# Redesigning a minibinder's interface, one swap at a time

The target is an HTH cro/C1-type domain-containing protein from Cyanobacteriota.

Target sequence: MGKAGQALKQVLEEYGISQYSLSVAMDVERNNVHRWVNEKRDPTAETVVEIVRALKKLNPEASKAFVQIYLGDEQ

Starting binder sequence: MSEEDLKGMSPLEKKKMRRFEAALKRKLGMSEEEAREIMRGFAELMREIIAERARRTGLSVEEARERIVRDPKGFARAFQKYVAEALAQ

Structure prediction before any mutation:
Amino acid sequence: MGKAGQALKQVLEEYGISQYSLSVAMDVERNNVHRWVNEKRDPTAETVVEIVRALKKLNPEASKAFVQIYLGDEQ
Amino acid sequence: MSEEDLKGMSPLEKKKMRRFEAALKRKLGMSEEEAREIMRGFAELMREIIAERARRTGLSVEEARERIVRDPKGFARAFQKYVAEALAQ
Repeated sequence: MGKAGQALKQVLEEYGISQYSLSVAMDVERNNVHRWVNEKRDPTAETVVEIVRALKKLNPEASKAFVQIYLGDEQ
Repeated sequence: MSEEDLKGMSPLEKKKMRRFEAALKRKLGMSEEEAREIMRGFAELMREIIAERARRTGLSVEEARERIVRDPKGFARAFQKYVAEALAQ
């Protein structure tokens, strides 16, 4: 599970956002979201931007949490 | 960030700001212009925080800056929070 996938999994669980609802907000197949949260390879930076935008539409607090977790190893 | 954006920062602060800017481009796919605007806003916020710390504690601005920038977790957390808020606008 990549760092973006880890952050996403945590946020979806914490904020009660289903993989399905995220996939609808992103206009992608649900399997893409499942892959990001379970596989070792992260999405591209462009896909991360789309994840942030979709989370913002669903719950701005979830979007903020994702960004903070994902950037959490930059010191 | 241009040299004008970095004016007044210590060498350590400049290094961290450049590393943060690179992370915005690499991890969040920001363009040069987008990353620069975020970093400019963060730099402005940090100048305010440093000035307030100096006033509150009686330290010089340079001493207050040193105390803040050398707190690696706190400085990084301020950056992370700023970016999260900016993107949630």

Every structure and every binding outcome described here is computed; none has been measured in the laboratory.

## Gly29Ile/Glu85Val

Once Gly29Ile/Glu85Val is made, the predicted interaction with the target is severely undermined relative to the incumbent, here the starting design. Gly29, in a binder loop, only just reaches target Ala45 and Val49. Glu85, on helix 4, forms a salt bridge with target Lys64. The model finds no reliable placement for the double variant, so its new contacts cannot be read. Valine has no charge to offer Lys64, which may contribute, but the two swaps are not separated. The starting design remains the incumbent.

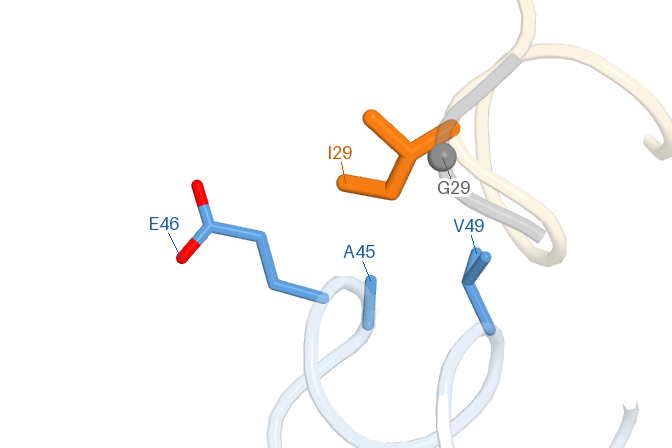
Close-up of Gly29Ile, with the old side chain in gray, the new one in orange and the target's Ala45, Glu46 and Val49 in blue. Only one of the repeated predictions is pictured each time, with dashes for its possible hydrogen bonds; only those that persist from model to model count as bonds in the text.

## Leu28Met/Glu85Tyr

Leu28Met/Glu85Tyr is predicted to weaken binding to the target by a large margin. In the incumbent, Leu28 on helix 1 rests against target Tyr70 and Leu71, while Glu85 pairs with Lys64. With both residues changed, the predicted complex loses its definition. Tyrosine, like valine before it, cannot replace glutamate's negative charge, a plausible part of the cost. Whether methionine at 28 also hurts cannot be told from this pair. The incumbent stays.

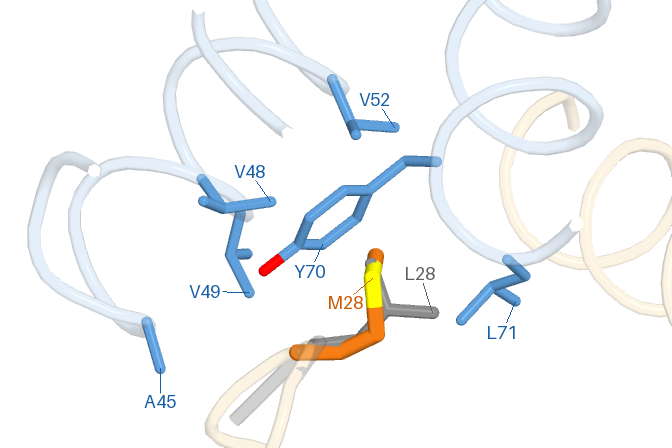
Close-up of Leu28Met beside target residues Ala45, Val48, Val49, Val52, Tyr70 and Leu71.

## Gln80Trp/Leu87Phe

If we introduce Gln80Trp/Leu87Phe, what the model leads us to expect is much looser binding. Gln80, on helix 4, lies against target Gln68 and Leu71, and its side chain hydrogen-bonds to the backbone of Leu71. Leu87, further along the same helix, covers Val67. Neither new side chain has a trustworthy position. Both are large aromatics, so crowding is a reasonable suspicion, though the pair does not show which one matters more. The incumbent is unchanged.

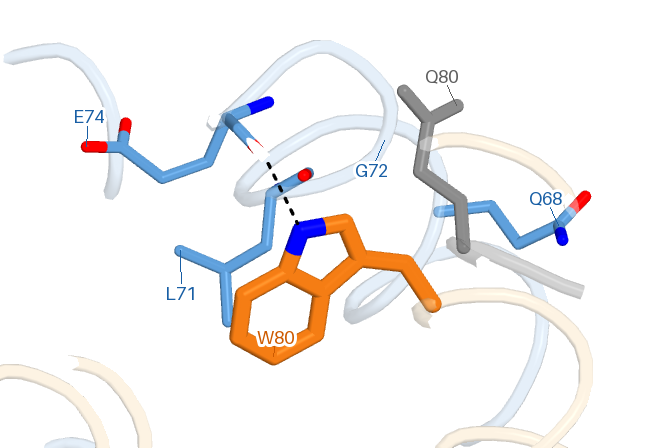
Close-up of Gln80Trp beside target residues Gln68, Leu71, Gly72 and Glu74.

## Phe20Leu/Val83Leu

According to the prediction, the Phe20Leu/Val83Leu variant binds the target far worse than the incumbent. Phe20, on helix 1, sits against target Glu74 and Gln75 near the end of the chain; Val83, on helix 4, touches Val67 and Leu71. The variant gives no dependable interface to inspect. One swap removes an aromatic ring and the other enlarges a side chain, and either change could be responsible. Neither is carried forward.

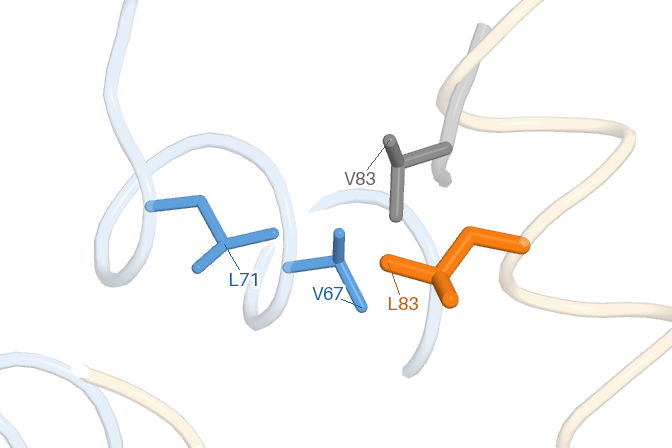
Close-up of Val83Leu beside target residues Val67 and Leu71.

## Leu28Asn

If this binder is edited by Leu28Asn, it is predicted to bind the target much less strongly. This time position 28 changes alone. Leucine makes nonpolar contact with target Tyr70 and Leu71; with asparagine, the model no longer commits to a docked arrangement. The likely reason is polarity: an amide is a poor substitute for a greasy side chain against Leu71. Leu28 stays in the incumbent.

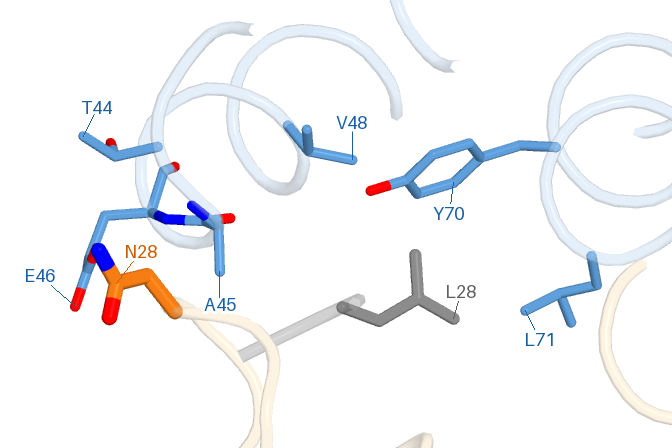
Close-up of Leu28Asn, laid onto the earlier design's pose, with target residues Thr44, Ala45, Glu46, Val48, Tyr70 and Leu71.

## Ala88Gly

Once Ala88Gly is made, the predicted interaction with the target is undermined, though the complex still holds together. Ala88, near the end of helix 4, touches target Lys64. Glycine gives up that contact, and its backbone hydrogen-bonds to Lys56 instead. Nearby, binder Val83 loses its contact with Val67. Glycine has no side chain to fill the space, so lost packing probably outweighs the new hydrogen bond. Ala88 is kept.

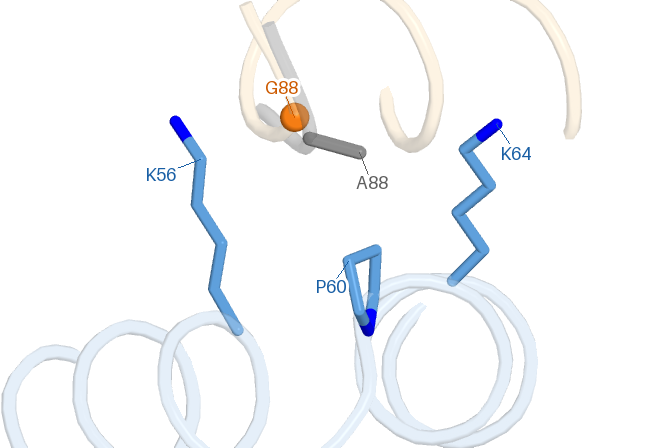
Close-up of Ala88Gly beside target residues Lys56, Pro60 and Lys64.

## Leu87Ile

Leu87Ile is predicted to weaken binding to the target, by a clear but not drastic amount. Leu87 on helix 4 covers target Val67; isoleucine turns up against Val52 instead, and Val83 also lets go of Val67. Both side chains are nonpolar and equal in size, so the difference presumably lies in shape, with isoleucine branching closer to the backbone. The incumbent keeps its leucine.

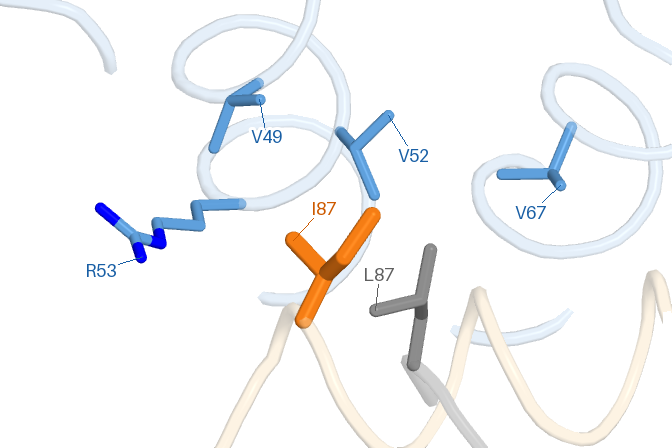
Close-up of Leu87Ile beside target residues Val49, Val52, Arg53 and Val67.

## Ala23Lys/Lys27Val

If we introduce Ala23Lys/Lys27Val, what the prediction shows is far looser binding. Both positions are on helix 1. Ala23 nestles against target Glu74. Lys27 does more: it forms salt bridges with Asp73 and Glu74, its side chain hydrogen-bonds to the backbone of Tyr70, and it packs against Tyr70 and Glu74. The variant's pose is too uncertain to interpret. Valine cannot make those charged contacts, which may explain much of the loss, but the new lysine at 23 is not ruled out as a cause. The incumbent stands.

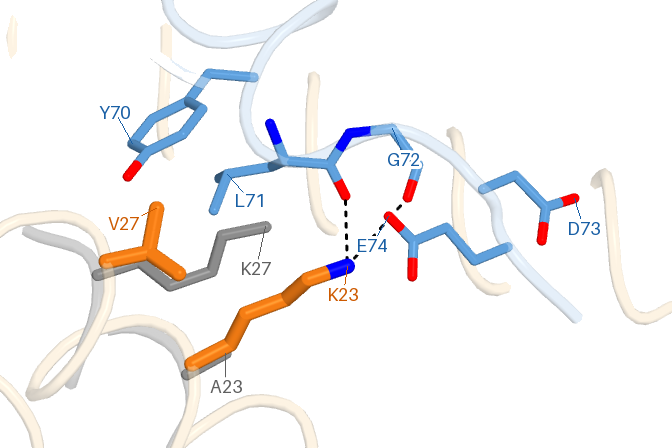
Close-up of Lys27Val and Ala23Lys beside target residues Tyr70, Leu71, Gly72, Asp73 and Glu74.

## Arg19Leu

According to the prediction, the Arg19Leu variant binds the target worse than the incumbent. Arg19, on helix 1, uses its side chain to hydrogen-bond to the backbone of target Gln75. Leucine only grazes that residue. The simplest inference is that a nonpolar side chain cannot make the hydrogen bond and finds little else here to compensate. Arg19 remains.

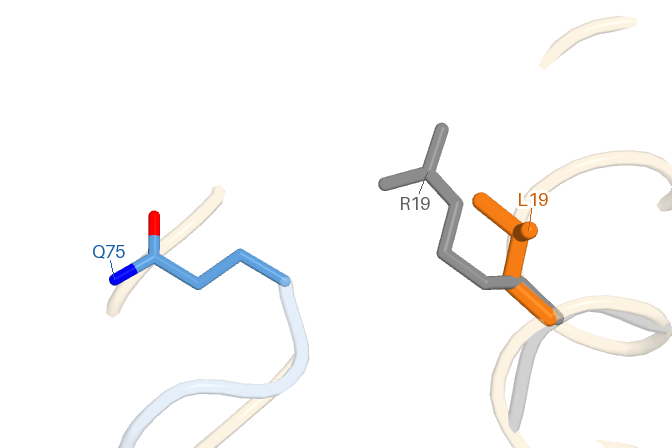
Close-up of Arg19Leu beside target residue Gln75.

## Lys81Leu

If this binder is edited by Lys81Leu, it is expected to bind the target less strongly. Lys81, on helix 4, is only marginally in touch with target Gln68, whereas Leu81 settles against Lys64. Other contacts shift too. Leu87 gains Val49 and Lys27 gains Leu71, but Lys27 also ends up near the like-charged Lys3 of the target. Phe20 loses Gln75, Leu28 loses Leu71, and Gln80 loses its hydrogen bond to the backbone of Leu71. The local gain seems not to repay these losses. Lys81 stays.

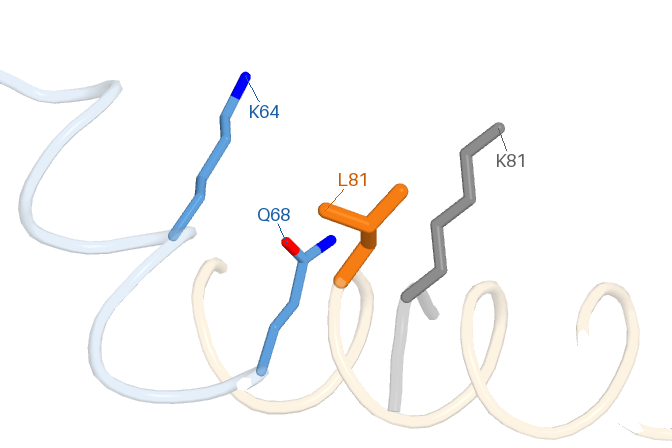
Close-up of Lys81Leu beside target residues Lys64 and Gln68.

## Phe20Asn

Once Phe20Asn is made, the predicted interaction with the target is undermined. Phe20 packs on target Glu74 and Gln75; Asn20 makes only slight contact with Gln75. On helix 4, Gln80 also loses its hydrogen bond to the backbone of Leu71. Asparagine is smaller and has no aromatic ring, so it probably covers this end of the target less well. The incumbent retains Phe20.

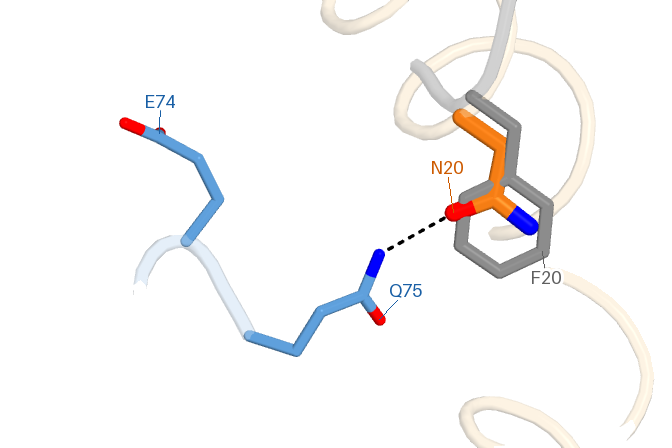
Close-up of Phe20Asn beside target residues Glu74 and Gln75.

## Ala84Leu

Ala84Leu is predicted to weaken binding to the target severely. Ala84 lies on helix 4, where it touches target Lys64, Val67 and Gln68. Put leucine there and the model cannot settle on how the two proteins meet. With three target residues already close to a small alanine, the extra bulk is the likeliest problem. Ala84 is kept.

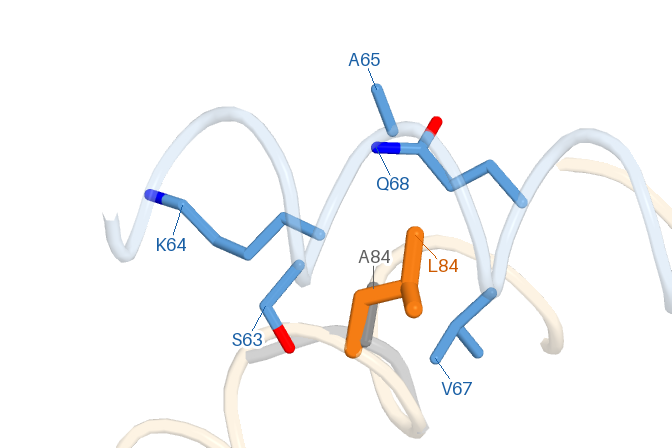
Close-up of Ala84Leu, laid onto the earlier design's pose, with target residues Ser63, Lys64, Ala65, Val67 and Gln68.

## Ala84Asp

If we introduce Ala84Asp, what we should see, on the model's account, is much looser binding. The position is the same one, facing Lys64, Val67 and Gln68, and again no usable pose emerges. A negative charge might have been expected to suit Lys64. Perhaps the cost of placing a charged group beside nonpolar Val67 is greater. The incumbent still carries alanine.

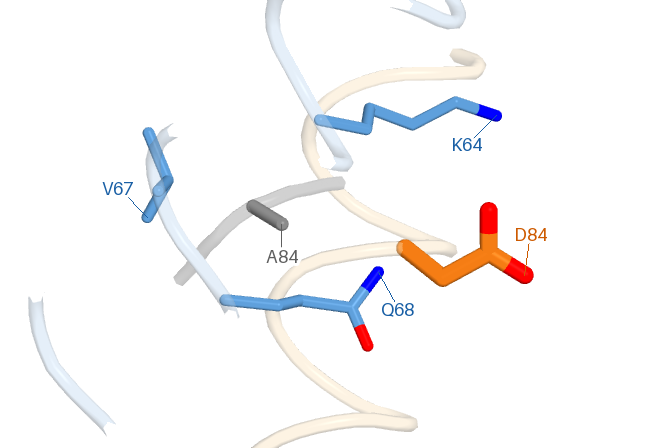
Close-up of Ala84Asp, laid onto the earlier design's pose, with target residues Lys64, Val67 and Gln68.

## Glu21Ser

According to the prediction, the Glu21Ser variant binds the target better than the incumbent. Position 21 is on helix 1, yet neither glutamate nor serine keeps any lasting contact with the target. The contacts therefore do not explain the gain. Glu21Ser is carried forward, and the design bearing it becomes the incumbent.

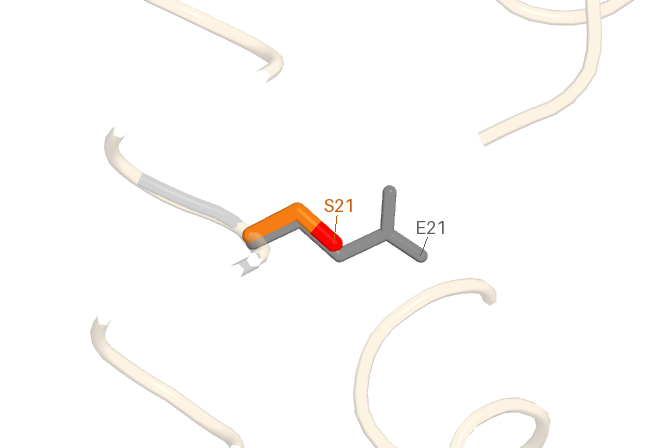
Close-up of Glu21Ser, where no target residue is close enough to be drawn.

## Phe20Tyr/Ala86Lys

If this binder is edited by Phe20Tyr/Ala86Lys, it is predicted to bind the target more strongly. In the incumbent, Phe20 packs on target Gln75. Tyr20 packs on both Glu74 and Gln75, and its side chain hydrogen-bonds to the backbone of Gln75. There is a price: Arg19 loses its own hydrogen bond to that backbone, and Lys27 no longer packs on Glu74. Residue 86, on helix 4, has no steady target contact before or after. Tyrosine keeps the ring and adds a polar hydroxyl, which may help, but the share owed to each swap is unknown. Both join Glu21Ser in the new incumbent.

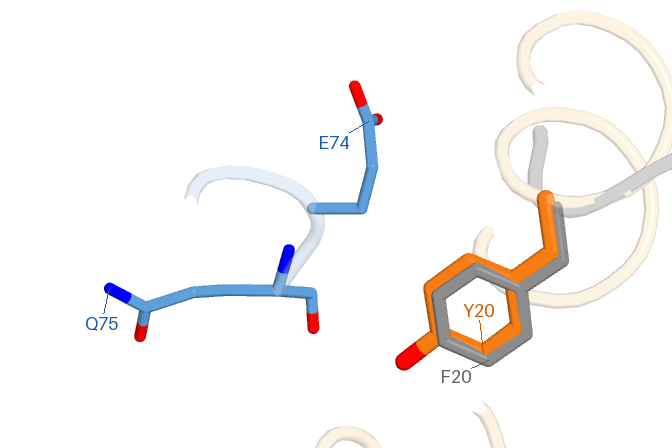
Close-up of Phe20Tyr beside target residues Glu74 and Gln75.

## Ala23Leu

Once Ala23Leu is made, the predicted interaction with the target is badly undermined. Leu23 keeps the contact with target Glu74 and adds one with Leu71. Elsewhere, Leu87 gains a backbone hydrogen bond to Arg53, and Ala88 reaches Lys56. But Tyr20 loses its packing on Glu74 and its hydrogen bond to the backbone of Gln75, and Lys27 loses its salt bridge with Glu74. The larger side chain probably displaces its neighbors on helix 1. Ala23 stays.

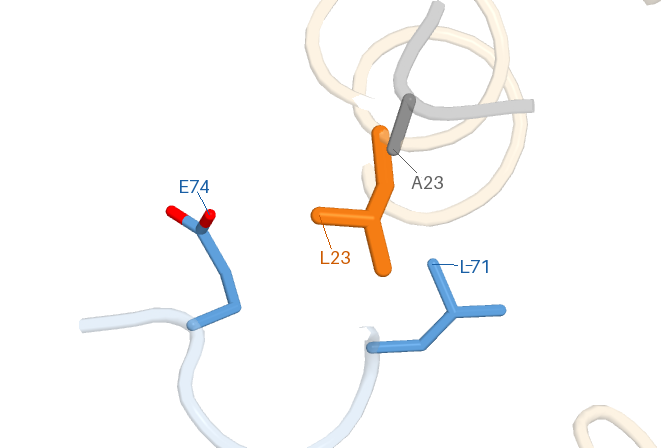
Close-up of Ala23Leu beside target residues Leu71 and Glu74.

## Gly29Ala

Gly29Ala is predicted to strengthen binding to the target. Glycine in this loop has only a faint contact with target Ala45; alanine packs on both Ala45 and Glu46. A single methyl group appears to be enough to fill some of the space. The swap is carried forward, so the incumbent now holds Phe20Tyr, Glu21Ser, Gly29Ala and Ala86Lys.

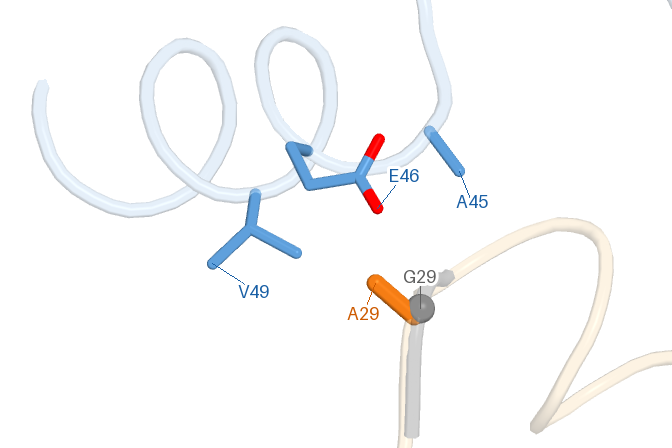
Close-up of Gly29Ala beside target residues Ala45, Glu46 and Val49.

## Leu28Val

If we introduce Leu28Val, what the model anticipates is much looser binding. Leu28 packs on target Tyr70 and Leu71, and with valine the predicted arrangement dissolves. Valine is nonpolar but shorter, so it may not reach far enough to fill leucine's place. Leu28 remains.

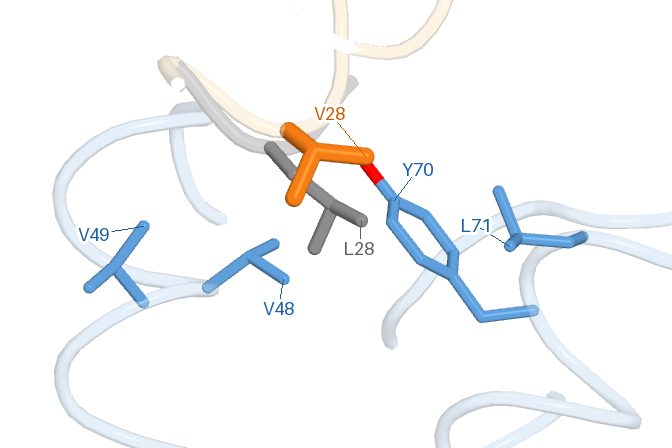
Close-up of Leu28Val, laid onto the earlier design's pose, with target residues Val48, Val49, Tyr70 and Leu71.

## Lys27Gln

According to the prediction, the Lys27Gln variant binds the target worse than the incumbent. Glutamine preserves the hydrogen bonds with Tyr70, from both backbone and side chain, along with the packing there, and it adds contact with Leu71. What disappears is the pair of salt bridges to Asp73 and Glu74. Glutamine is uncharged, so that loss is the likely reason. Lys27 is kept.

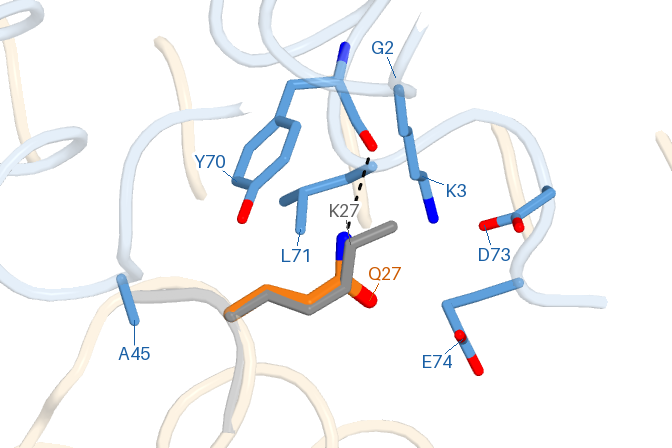
Close-up of Lys27Gln beside target residues Gly2, Lys3, Ala45, Tyr70, Leu71, Asp73 and Glu74.

## The final design

The last incumbent is the best design overall, carrying Phe20Tyr, Glu21Ser, Gly29Ala and Ala86Lys. It is predicted to bind far better than the starting design, through a confidently modelled interface.

Final binder sequence: MSEEDLKGMSPLEKKKMRRYSAALKRKLAMSEEEAREIMRGFAELMREIIAERARRTGLSVEEARERIVRDPKGFARAFQKYVAEKLAQ

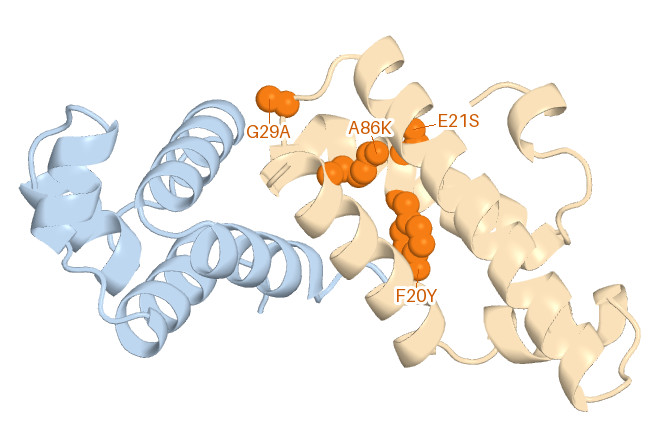
The whole final complex, with the target in pale blue, the binder in pale orange and the side chains that differ from the start as orange spheres.

## What this target wants from a binder

The predictions favor a binder that grips the target with two helices, each with its own chemistry.

Helix 1 meets the acidic end of the target's chain. At 27, a lysine is favored: it answers Asp73 and Glu74, and glutamine's hydrogen bonds do not make up for the missing charge. Arginine suits 19, where it can reach the backbone of Gln75. Position 20 favors an aromatic, and tyrosine looks promising, although it was only tested together with Ala86Lys. Position 23 favors a small alanine over leucine. Position 28 favors leucine against Tyr70 and Leu71; asparagine and valine both fail badly in the model. In the loop at 29, alanine improves on glycine, while the poor showing of isoleucine came alongside a second swap.

Helix 4 covers Lys64, Val67, Gln68 and Leu71. Alanine is favored at 84, where both added bulk and negative charge are predicted to be costly, and at 88, where glycine does worse. Leucine is preferred to isoleucine at 87, and lysine to leucine at 81. Glutamate at 85, glutamine at 80 and valine at 83 look worth keeping, but they were only changed in pairs, so the evidence is weaker.

The things to avoid are oversized side chains in tight spots, loss of the positive charge facing Asp73 and Glu74, and polar groups in place of Leu28. Glu21Ser is a reminder that a predicted gain can also come from a residue that never steadily touches the target, for reasons the contacts do not reveal.